# Nanobody design notes: archaeal CMP/dCMP-type deaminase domain-containing protein

Target sequence: MKLLKLTEEDKKLIDAARNIITQNKIQNNKISCTVGAALISGNKTYKGINLQIETSAPTSICAEMAAIAQMVSSGAKMIRIIVAVRANSKTRWDVFQPCGACRHIISQFGNPWVIISRTGKARLSELYPMPVK

Starting nanobody sequence: QVQLQESGGGLVQAGGSLRLSCAASGSIAGADYLTWYRQAPGKQREWVATMNRNGNTAYASSVEGRFTLSRDNAKNTVYLQMNSLKPEDTAVYYCNLEEGIDEYWGQGTQVTVSS

Computed backbone of the complex, before any changes:
Amino acid sequence: MKLLKLTEEDKKLIDAARNIITQNKIQNNKISCTVGAALISGNKTYKGINLQIETSAPTSICAEMAAIAQMVSSGAKMIRIIVAVRANSKTRWDVFQPCGACRHIISQFGNPWVIISRTGKARLSELYPMPVK
Amino acid sequence: QVQLQESGGGLVQAGGSLRLSCAASGSIAGADYLTWYRQAPGKQREWVATMNRNGNTAYASSVEGRFTLSRDNAKNTVYLQMNSLKPEDTAVYYCNLEEGIDEYWGQGTQVTVSS
Repeated sequence: MKLLKLTEEDKKLIDAARNIITQNKIQNNKISCTVGAALISGNKTYKGINLQIETSAPTSICAEMAAIAQMVSSGAKMIRIIVAVRANSKTRWDVFQPCGACRHIISQFGNPWVIISRTGKARLSELYPMPVK
Repeated sequence: QVQLQESGGGLVQAGGSLRLSCAASGSIAGADYLTWYRQAPGKQREWVATMNRNGNTAYASSVEGRFTLSRDNAKNTVYLQMNSLKPEDTAVYYCNLEEGIDEYWGQGTQVTVSS
């Protein structure tokens, strides 16, 4: 897999994804919100938080999907770079790789950089090499 | 290694038009992103417009409706049609190509818009 080291801009995007996680649980602990996502389209940043529905996993929303929906709602249609972060606290966090469904939806908006660790990024095509067409 | 060469810059009156070209030494058909940036004296480089592999385009709000990005894969060339030019469009314009982990920059072409 072809990897690049993170730039300072990439590290700022990680911080944006961390900072959108303001509450870990809502609605009497029935909804978990421990993953944040941030993406750049053009010169703008879009962000989203996950909704993990404890009573029905299929109704849950990935943070990446929420960030992409915000991007599309604003009229933007390209992803240049995207990251997700899972955080249980300000000190217990890490970069969170996209699931298969998120890899597919991301692929609809280009072949962006995906930050996959605190140190590296890869093109989406490295993570999703044979997409359904 | 792909080399990029911009052309079509020059001096133009406000309200005028220019068409910038970015000629690539290799195929642009596989490029993930084709982007124009610009940099005015004393300012940071700013994003102008991007086209992805699927032909979708995006523009900075300051140029949307006035600039049009296009490409000709047979000629390995990217174009920026700039209409209704304003003095604030004065800058060096740079072409950028991203493919996989590779990134290529042109040398830039000067655009000067007089009032």

Everything here, structures and outcomes alike, is an in silico prediction from a model that judges the interface, and nothing has been measured. Residues are numbered sequentially along each chain.

## The CDR2 rim and the CDR3 acid

The first design carries Asn56Asp. Asn56 sits in CDR2 of the binder, at the edge of the interface, where it makes only slight contact with the target's Met78. The mutation keeps the side chain's size but gives it a negative charge. In silico, the design is level with the incumbent, which stays in place. Asp56 grazes Met78 just as Asn56 did. A residue with so little contact probably has little influence, charged or not.

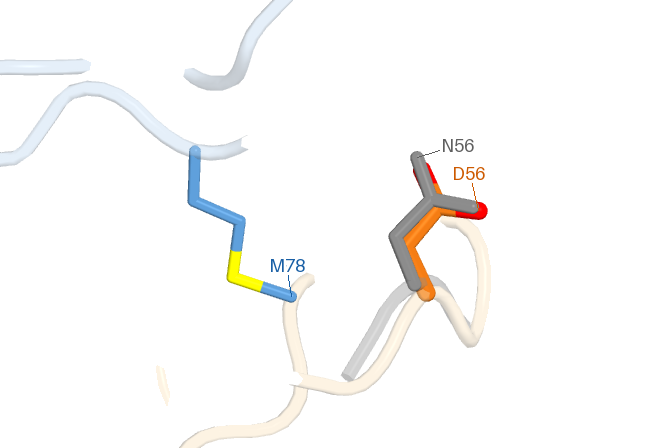
Asn56Asp beside the target's Met78, with the old side chain in gray, the new one in orange and the target in blue. Dashes in these pictures mark polar contacts in a single prediction; the text counts only contacts that most of the models share.

The next design combines Asn52Asp/Glu98Ser. In the incumbent, Asn52 of CDR2 lies against the target's Met78, while Glu98 of CDR3 forms a salt bridge with the target's Arg123. The first mutation puts a charge beside Met78, and the second takes one away from Arg123. This design is a far poorer predicted binder, so the incumbent stays. The model gives no pose reliable enough to show new contacts. Losing the salt bridge is a plausible cause, but with two mutations made together the blame can't be assigned.

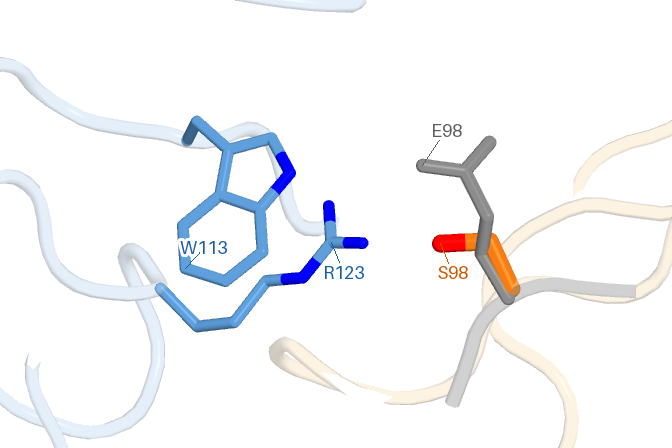
The Glu98Ser half of the pair, laid onto the incumbent's pose, near the target's Trp113 and Arg123.

## Asp32 in CDR1 and Glu98 in CDR3

Asp32Tyr changes a CDR1 residue that both hydrogen-bonds to the target's Asn111 and rests against it. A small acidic side chain gives way to a large aromatic one. The design underperforms the incumbent by a wide margin in silico and is not carried forward. Its predicted pose is too uncertain to say where Tyr32 goes. The likely problem is that tyrosine has neither the compact size nor the negative charge of aspartate.

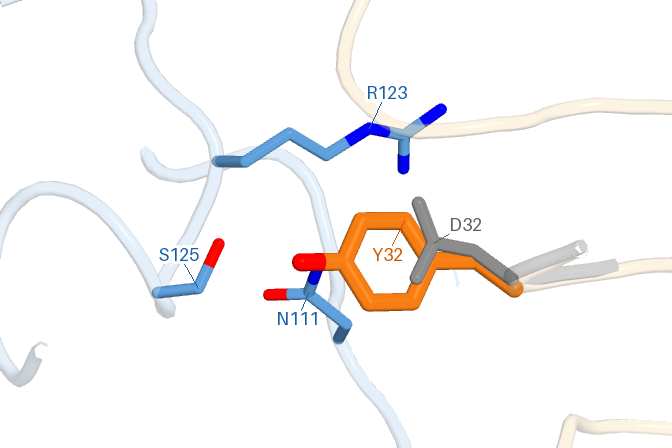
Asp32Tyr laid onto the incumbent's pose, with the target's Asn111, Arg123 and Ser125.

Glu98Trp returns to the CDR3 acid, this time as a single mutation. Glu98 pairs with the target's Arg123, and tryptophan offers a broad aromatic surface instead of a charge. By the model, this design is much less likely to bind, and the incumbent holds. No dependable pose emerges. Since nothing else changed, the loss belongs to position 98, and the missing negative charge opposite an arginine is the simplest explanation.

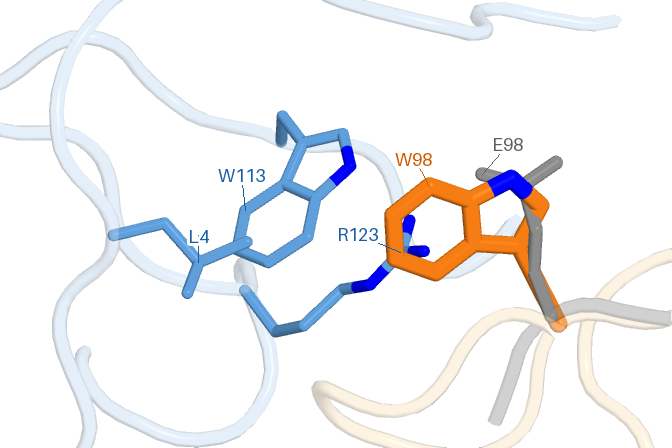
Glu98Trp laid onto the incumbent's pose, with the target's Leu4, Trp113 and Arg123.

Glu98Tyr tests a different aromatic at the same place. Unlike tryptophan, tyrosine carries a hydroxyl that could hydrogen-bond, but it too is uncharged at neutral pH. Predicted affinity is again far lower, and the incumbent remains. The binding pose is once more unreliable. Polarity alone does not appear to replace the acid facing Arg123.

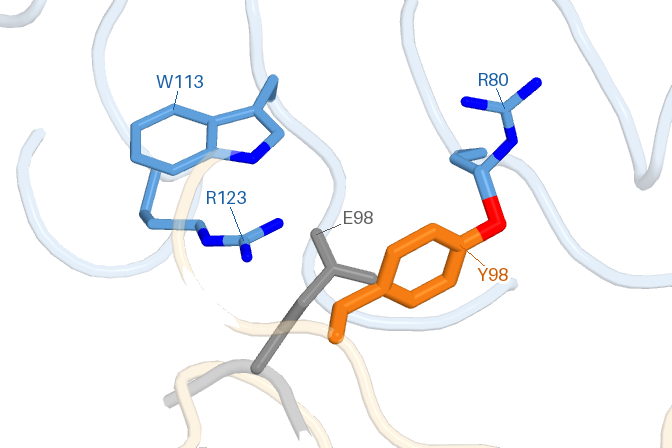
Glu98Tyr near the target's Arg80, Trp113 and Arg123.

## Tyr33 and its neighbors

Tyr33Phe/Thr50Asn alters CDR1 and CDR2 together. The side chain of Tyr33 hydrogen-bonds to the target's backbone at Ile79 and Asn111 and also lies against Asn111. Thr50 sits against Met78. Phenylalanine keeps the ring but drops the hydroxyl, and asparagine is larger and more polar than threonine. The pair is a far poorer predicted binder than the incumbent, which stays. With no trustworthy pose, the contacts can't settle which mutation matters more, though phenylalanine certainly can't make tyrosine's hydrogen bonds.

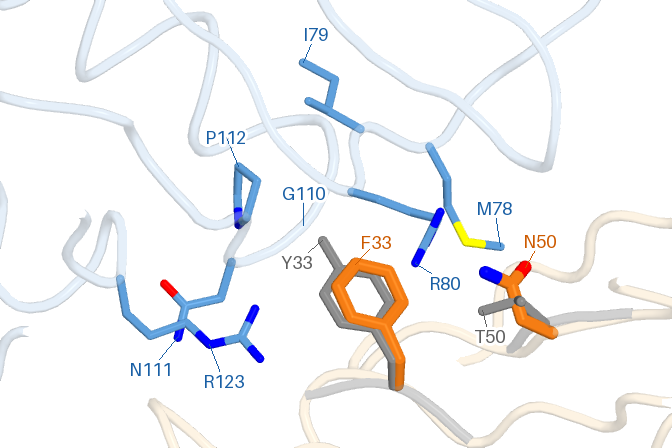
Tyr33Phe/Thr50Asn laid onto the incumbent's pose, with target residues including Met78, Ile79 and Asn111.

Tyr33Arg changes Tyr33 alone. Arginine can still form hydrogen bonds, but it replaces an aromatic ring with a long, positively charged chain. The design falls far behind the incumbent in silico and is dropped. The model finds no convincing pose for it. Hydrogen-bonding capacity is evidently not enough here, and the loss of the ring, the added charge or both may be responsible.

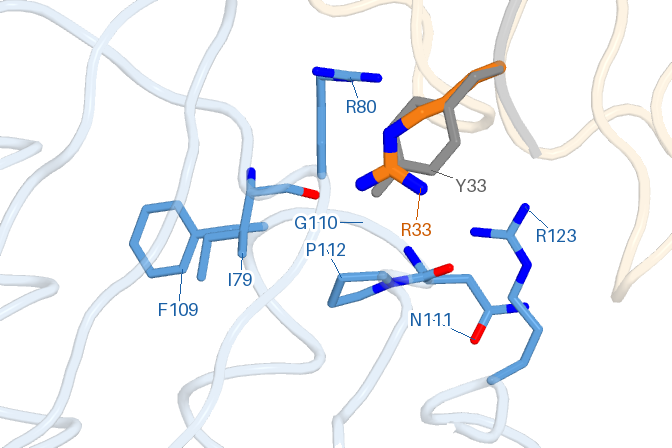
Tyr33Arg laid onto the incumbent's pose, with target residues including Ile79, Asn111 and Arg123.

Asp32Asn/Tyr33Phe makes two conservative changes side by side. Asparagine is close to aspartate in size but lacks its charge, and phenylalanine lacks tyrosine's hydroxyl. In the incumbent, both old residues hydrogen-bond at Asn111, with Tyr33 also reaching Ile79. Even so, the design is much less likely to bind, by the model, and the incumbent is kept. Its pose is not reliable. The two losses can't be separated, but together they remove a charge and a hydroxyl from one small patch.

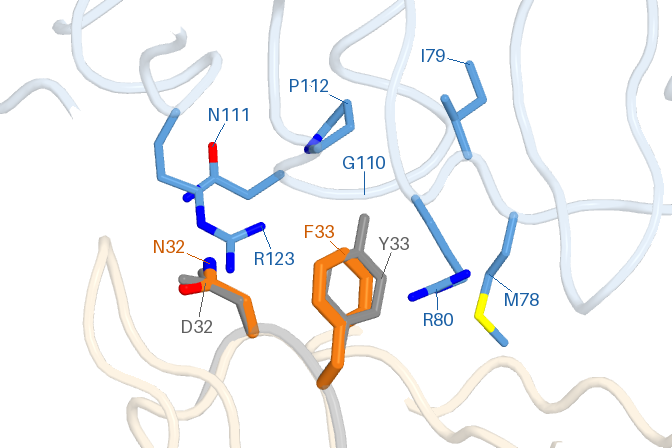
Asp32Asn/Tyr33Phe laid onto the incumbent's pose, with target residues including Ile79, Asn111 and Pro112.

## From the CDR2 edge to the CDR3 tip

Thr57Arg alters a peripheral CDR2 residue that only brushes the target's Lys77 and Met78. Arginine is much longer and positively charged. Its predicted affinity is about the same as the incumbent's, so nothing is carried forward. Arg57 makes the same light contacts as Thr57. The extra length finds no new partner, which fits the flat result.

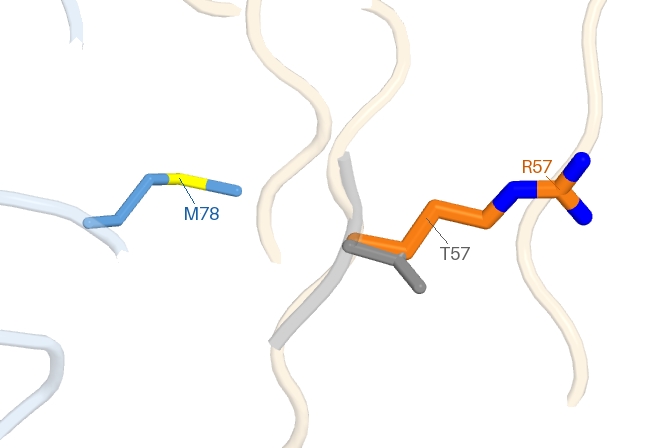
Thr57Arg near the target's Met78.

Asn52Leu/Ile101Gln pairs a CDR2 mutation with one in CDR3. Asn52 lies against the target's Met78, and Ile101 against Lys2, Leu4 and Trp113. One position becomes greasier and the other more polar. The design outperforms the incumbent in silico and becomes the new incumbent. Leu52 keeps Met78 and adds Gly110, while Gln101 keeps all three of its neighbors and gains a side-chain hydrogen bond to the backbone of Lys2. Both changes add contact, so either or both may account for the gain.

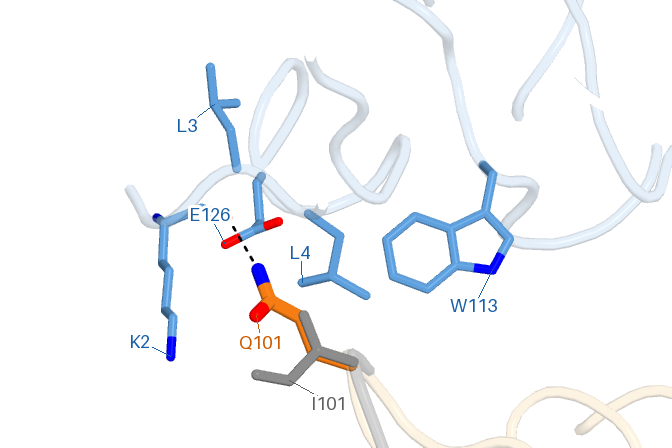
The Ile101Gln half of the pair, with target residues including Lys2, Leu4 and Trp113.

Thr57Glu, made on this new incumbent, puts a negative charge at the CDR2 edge, where Thr57 now only skims Lys77. An acid near a lysine might be expected to help. The design ranks level with the incumbent, which stays. Glu57 still does no more than skim Lys77, and the predicted pose shows no salt bridge. Elsewhere, Tyr33 gains contact with Gly110, with no visible benefit.

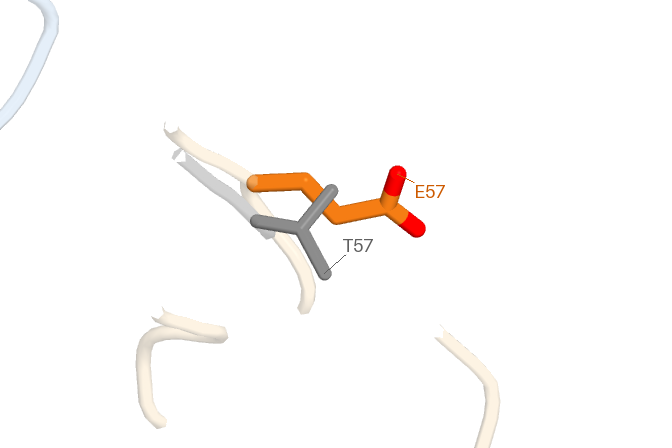
Thr57Glu at the edge of CDR2, with no target residue close enough to be drawn.

Leu52Asn/Gly100Tyr restores the original asparagine in CDR2 and adds a large side chain in CDR3. Leu52 touches Met78 and Gly110, and Gly100 hydrogen-bonds to Arg123 through its own backbone. This design is a poorer predicted binder, and the incumbent is retained. Asn52 loses Gly110. Tyr100 keeps the backbone bond and also packs against and hydrogen-bonds to Glu126. The new contacts therefore don't explain the drop. Losing Leu52 may contribute, but the pair leaves that open.

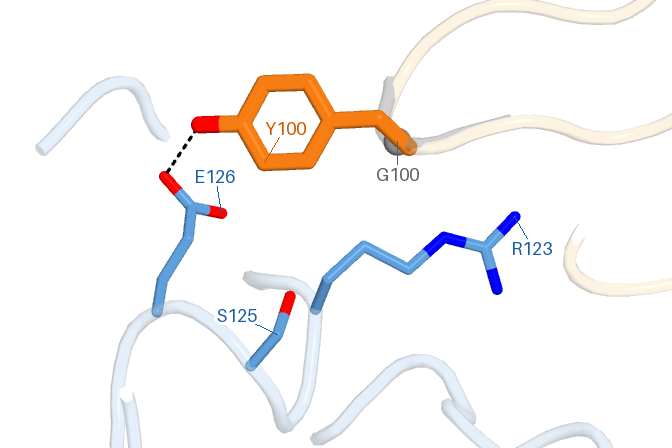
The Gly100Tyr half of the pair, near the target's Arg123, Ser125 and Glu126.

## Thr50 and the CDR1 pair

Thr50Asn now appears alone. Thr50 rests against the target's Met78, and asparagine exchanges its methyl group for a polar amide. Predicted affinity drops sharply, leaving the incumbent in place. No pose can be trusted. Because this is a single mutation, position 50 is itself sensitive, probably because a more polar side chain suits Met78 less well.

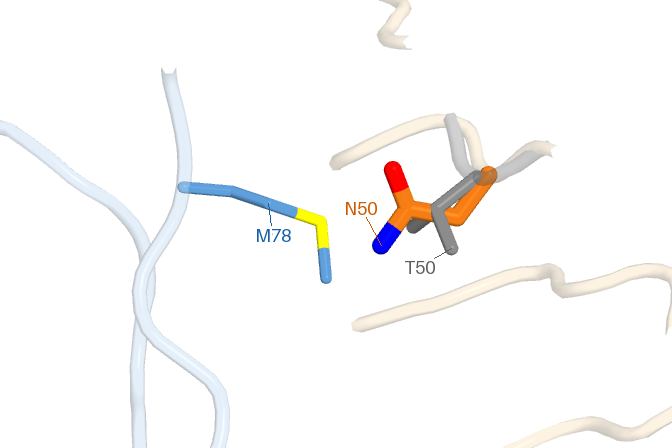
Thr50Asn laid onto the incumbent's pose, beside the target's Met78.

Asp32Pro/Tyr33Trp changes both CDR1 residues. Asp32 still bonds to and packs against Asn111. Tyr33 packs on Met78 and Asn111 and bonds to the backbone of Ile79 and Asn111. Proline can't offer a side-chain hydrogen bond, while tryptophan is aromatic but bulkier than tyrosine. In silico, the design underperforms the incumbent badly and goes no further. Its pose is unreliable. Losing Asp32's polar group is one likely factor, though Trp33 may contribute too.

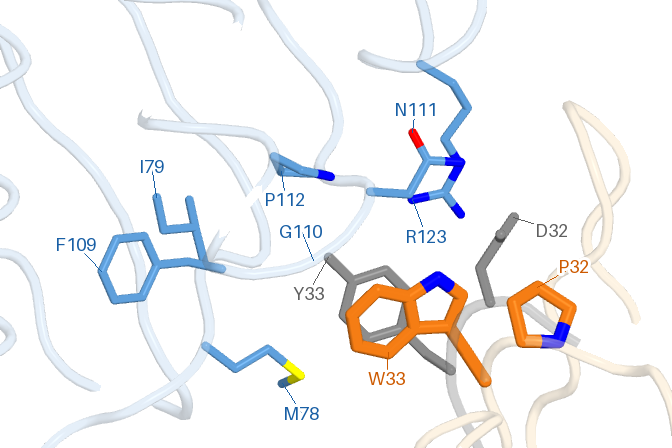
Asp32Pro/Tyr33Trp, with target residues including Met78, Ile79 and Asn111.

Asp32Asn/Tyr33Gln keeps both side chains polar but removes the charge at 32 and the ring at 33. The contacts at stake are the same ones, to Met78, Ile79 and Asn111. By the model, this design is far less likely to bind, and the incumbent survives. Again there is no dependable pose. Polar groups alone seem a poor substitute for this acid and aromatic pair, although the two effects remain tangled.

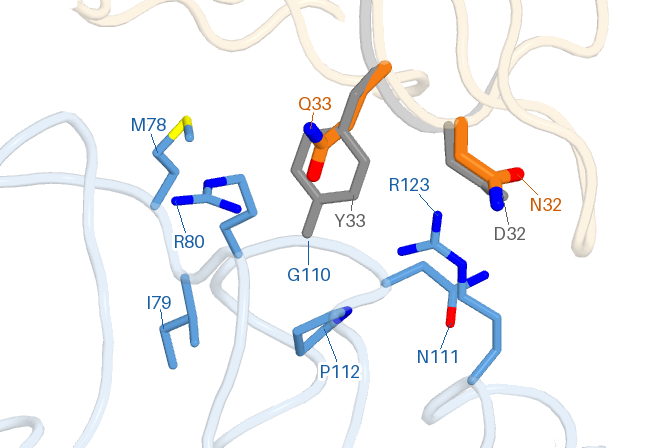
Asp32Asn/Tyr33Gln laid onto the incumbent's pose, with target residues including Met78, Ile79 and Asn111.

## Position 101 in CDR3

Gln101His changes the residue that packs on Lys2, Leu4 and Trp113 and hydrogen-bonds to the backbone of Lys2. Histidine is also polar, but it has an aromatic ring. The design is a better predicted binder than the incumbent and replaces it. His101 gives up Lys2 and Leu4, keeps Trp113, and gains both packing and a hydrogen bond with Glu126. An aromatic, polar side chain plausibly suits a tryptophan next to an acid.

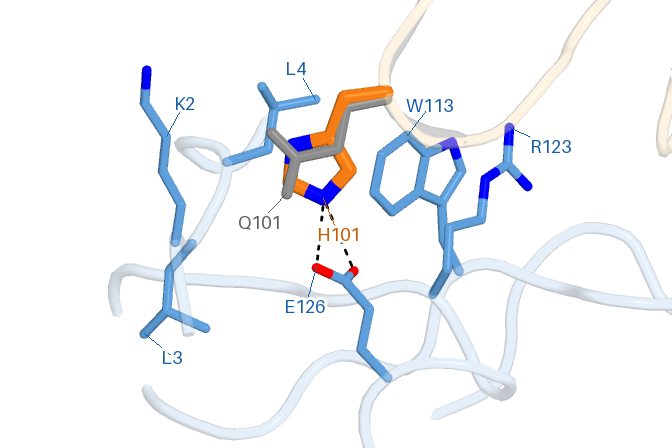
Gln101His, with target residues including Lys2, Trp113 and Glu126.

This last design is the best overall and is predicted to bind better than the start, from which it differs by Asn52Leu and Ile101His.

Final nanobody sequence: QVQLQESGGGLVQAGGSLRLSCAASGSIAGADYLTWYRQAPGKQREWVATMLRNGNTAYASSVEGRFTLSRDNAKNTVYLQMNSLKPEDTAVYYCNLEEGHDEYWGQGTQVTVSS

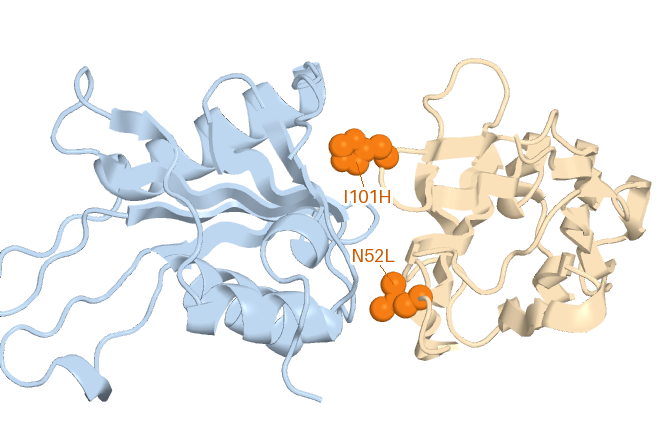
The whole final complex, with the target in pale blue, the binder in pale orange and the side chains that differ from the start as orange spheres.

## What this target wants from a binder

The predictions favor an acid at position 98, facing the target's Arg123: serine, tryptophan and tyrosine all fare far worse there, though serine came with a second mutation. At position 33 they favor tyrosine, which combines a ring with a hydroxyl. Arginine fails alone, while phenylalanine, tryptophan and glutamine fail only in combinations. Aspartate is favored at 32, against Asn111. Tyrosine is clearly poor there, but the cases against asparagine and proline are less certain because Tyr33 changed too.

Near Met78, threonine is favored at position 50, and asparagine is best avoided. Leucine at 52 looks helpful, reaching Gly110 as well, but it was never tested alone. At 101, histidine beats glutamine directly, which points to an aromatic, polar side chain between Trp113 and Glu126. Positions 56 and 57 tolerate charge without gaining from it, so they are unpromising places to seek affinity. Added contacts aren't a reliable guide either, as the design with Tyr100 shows.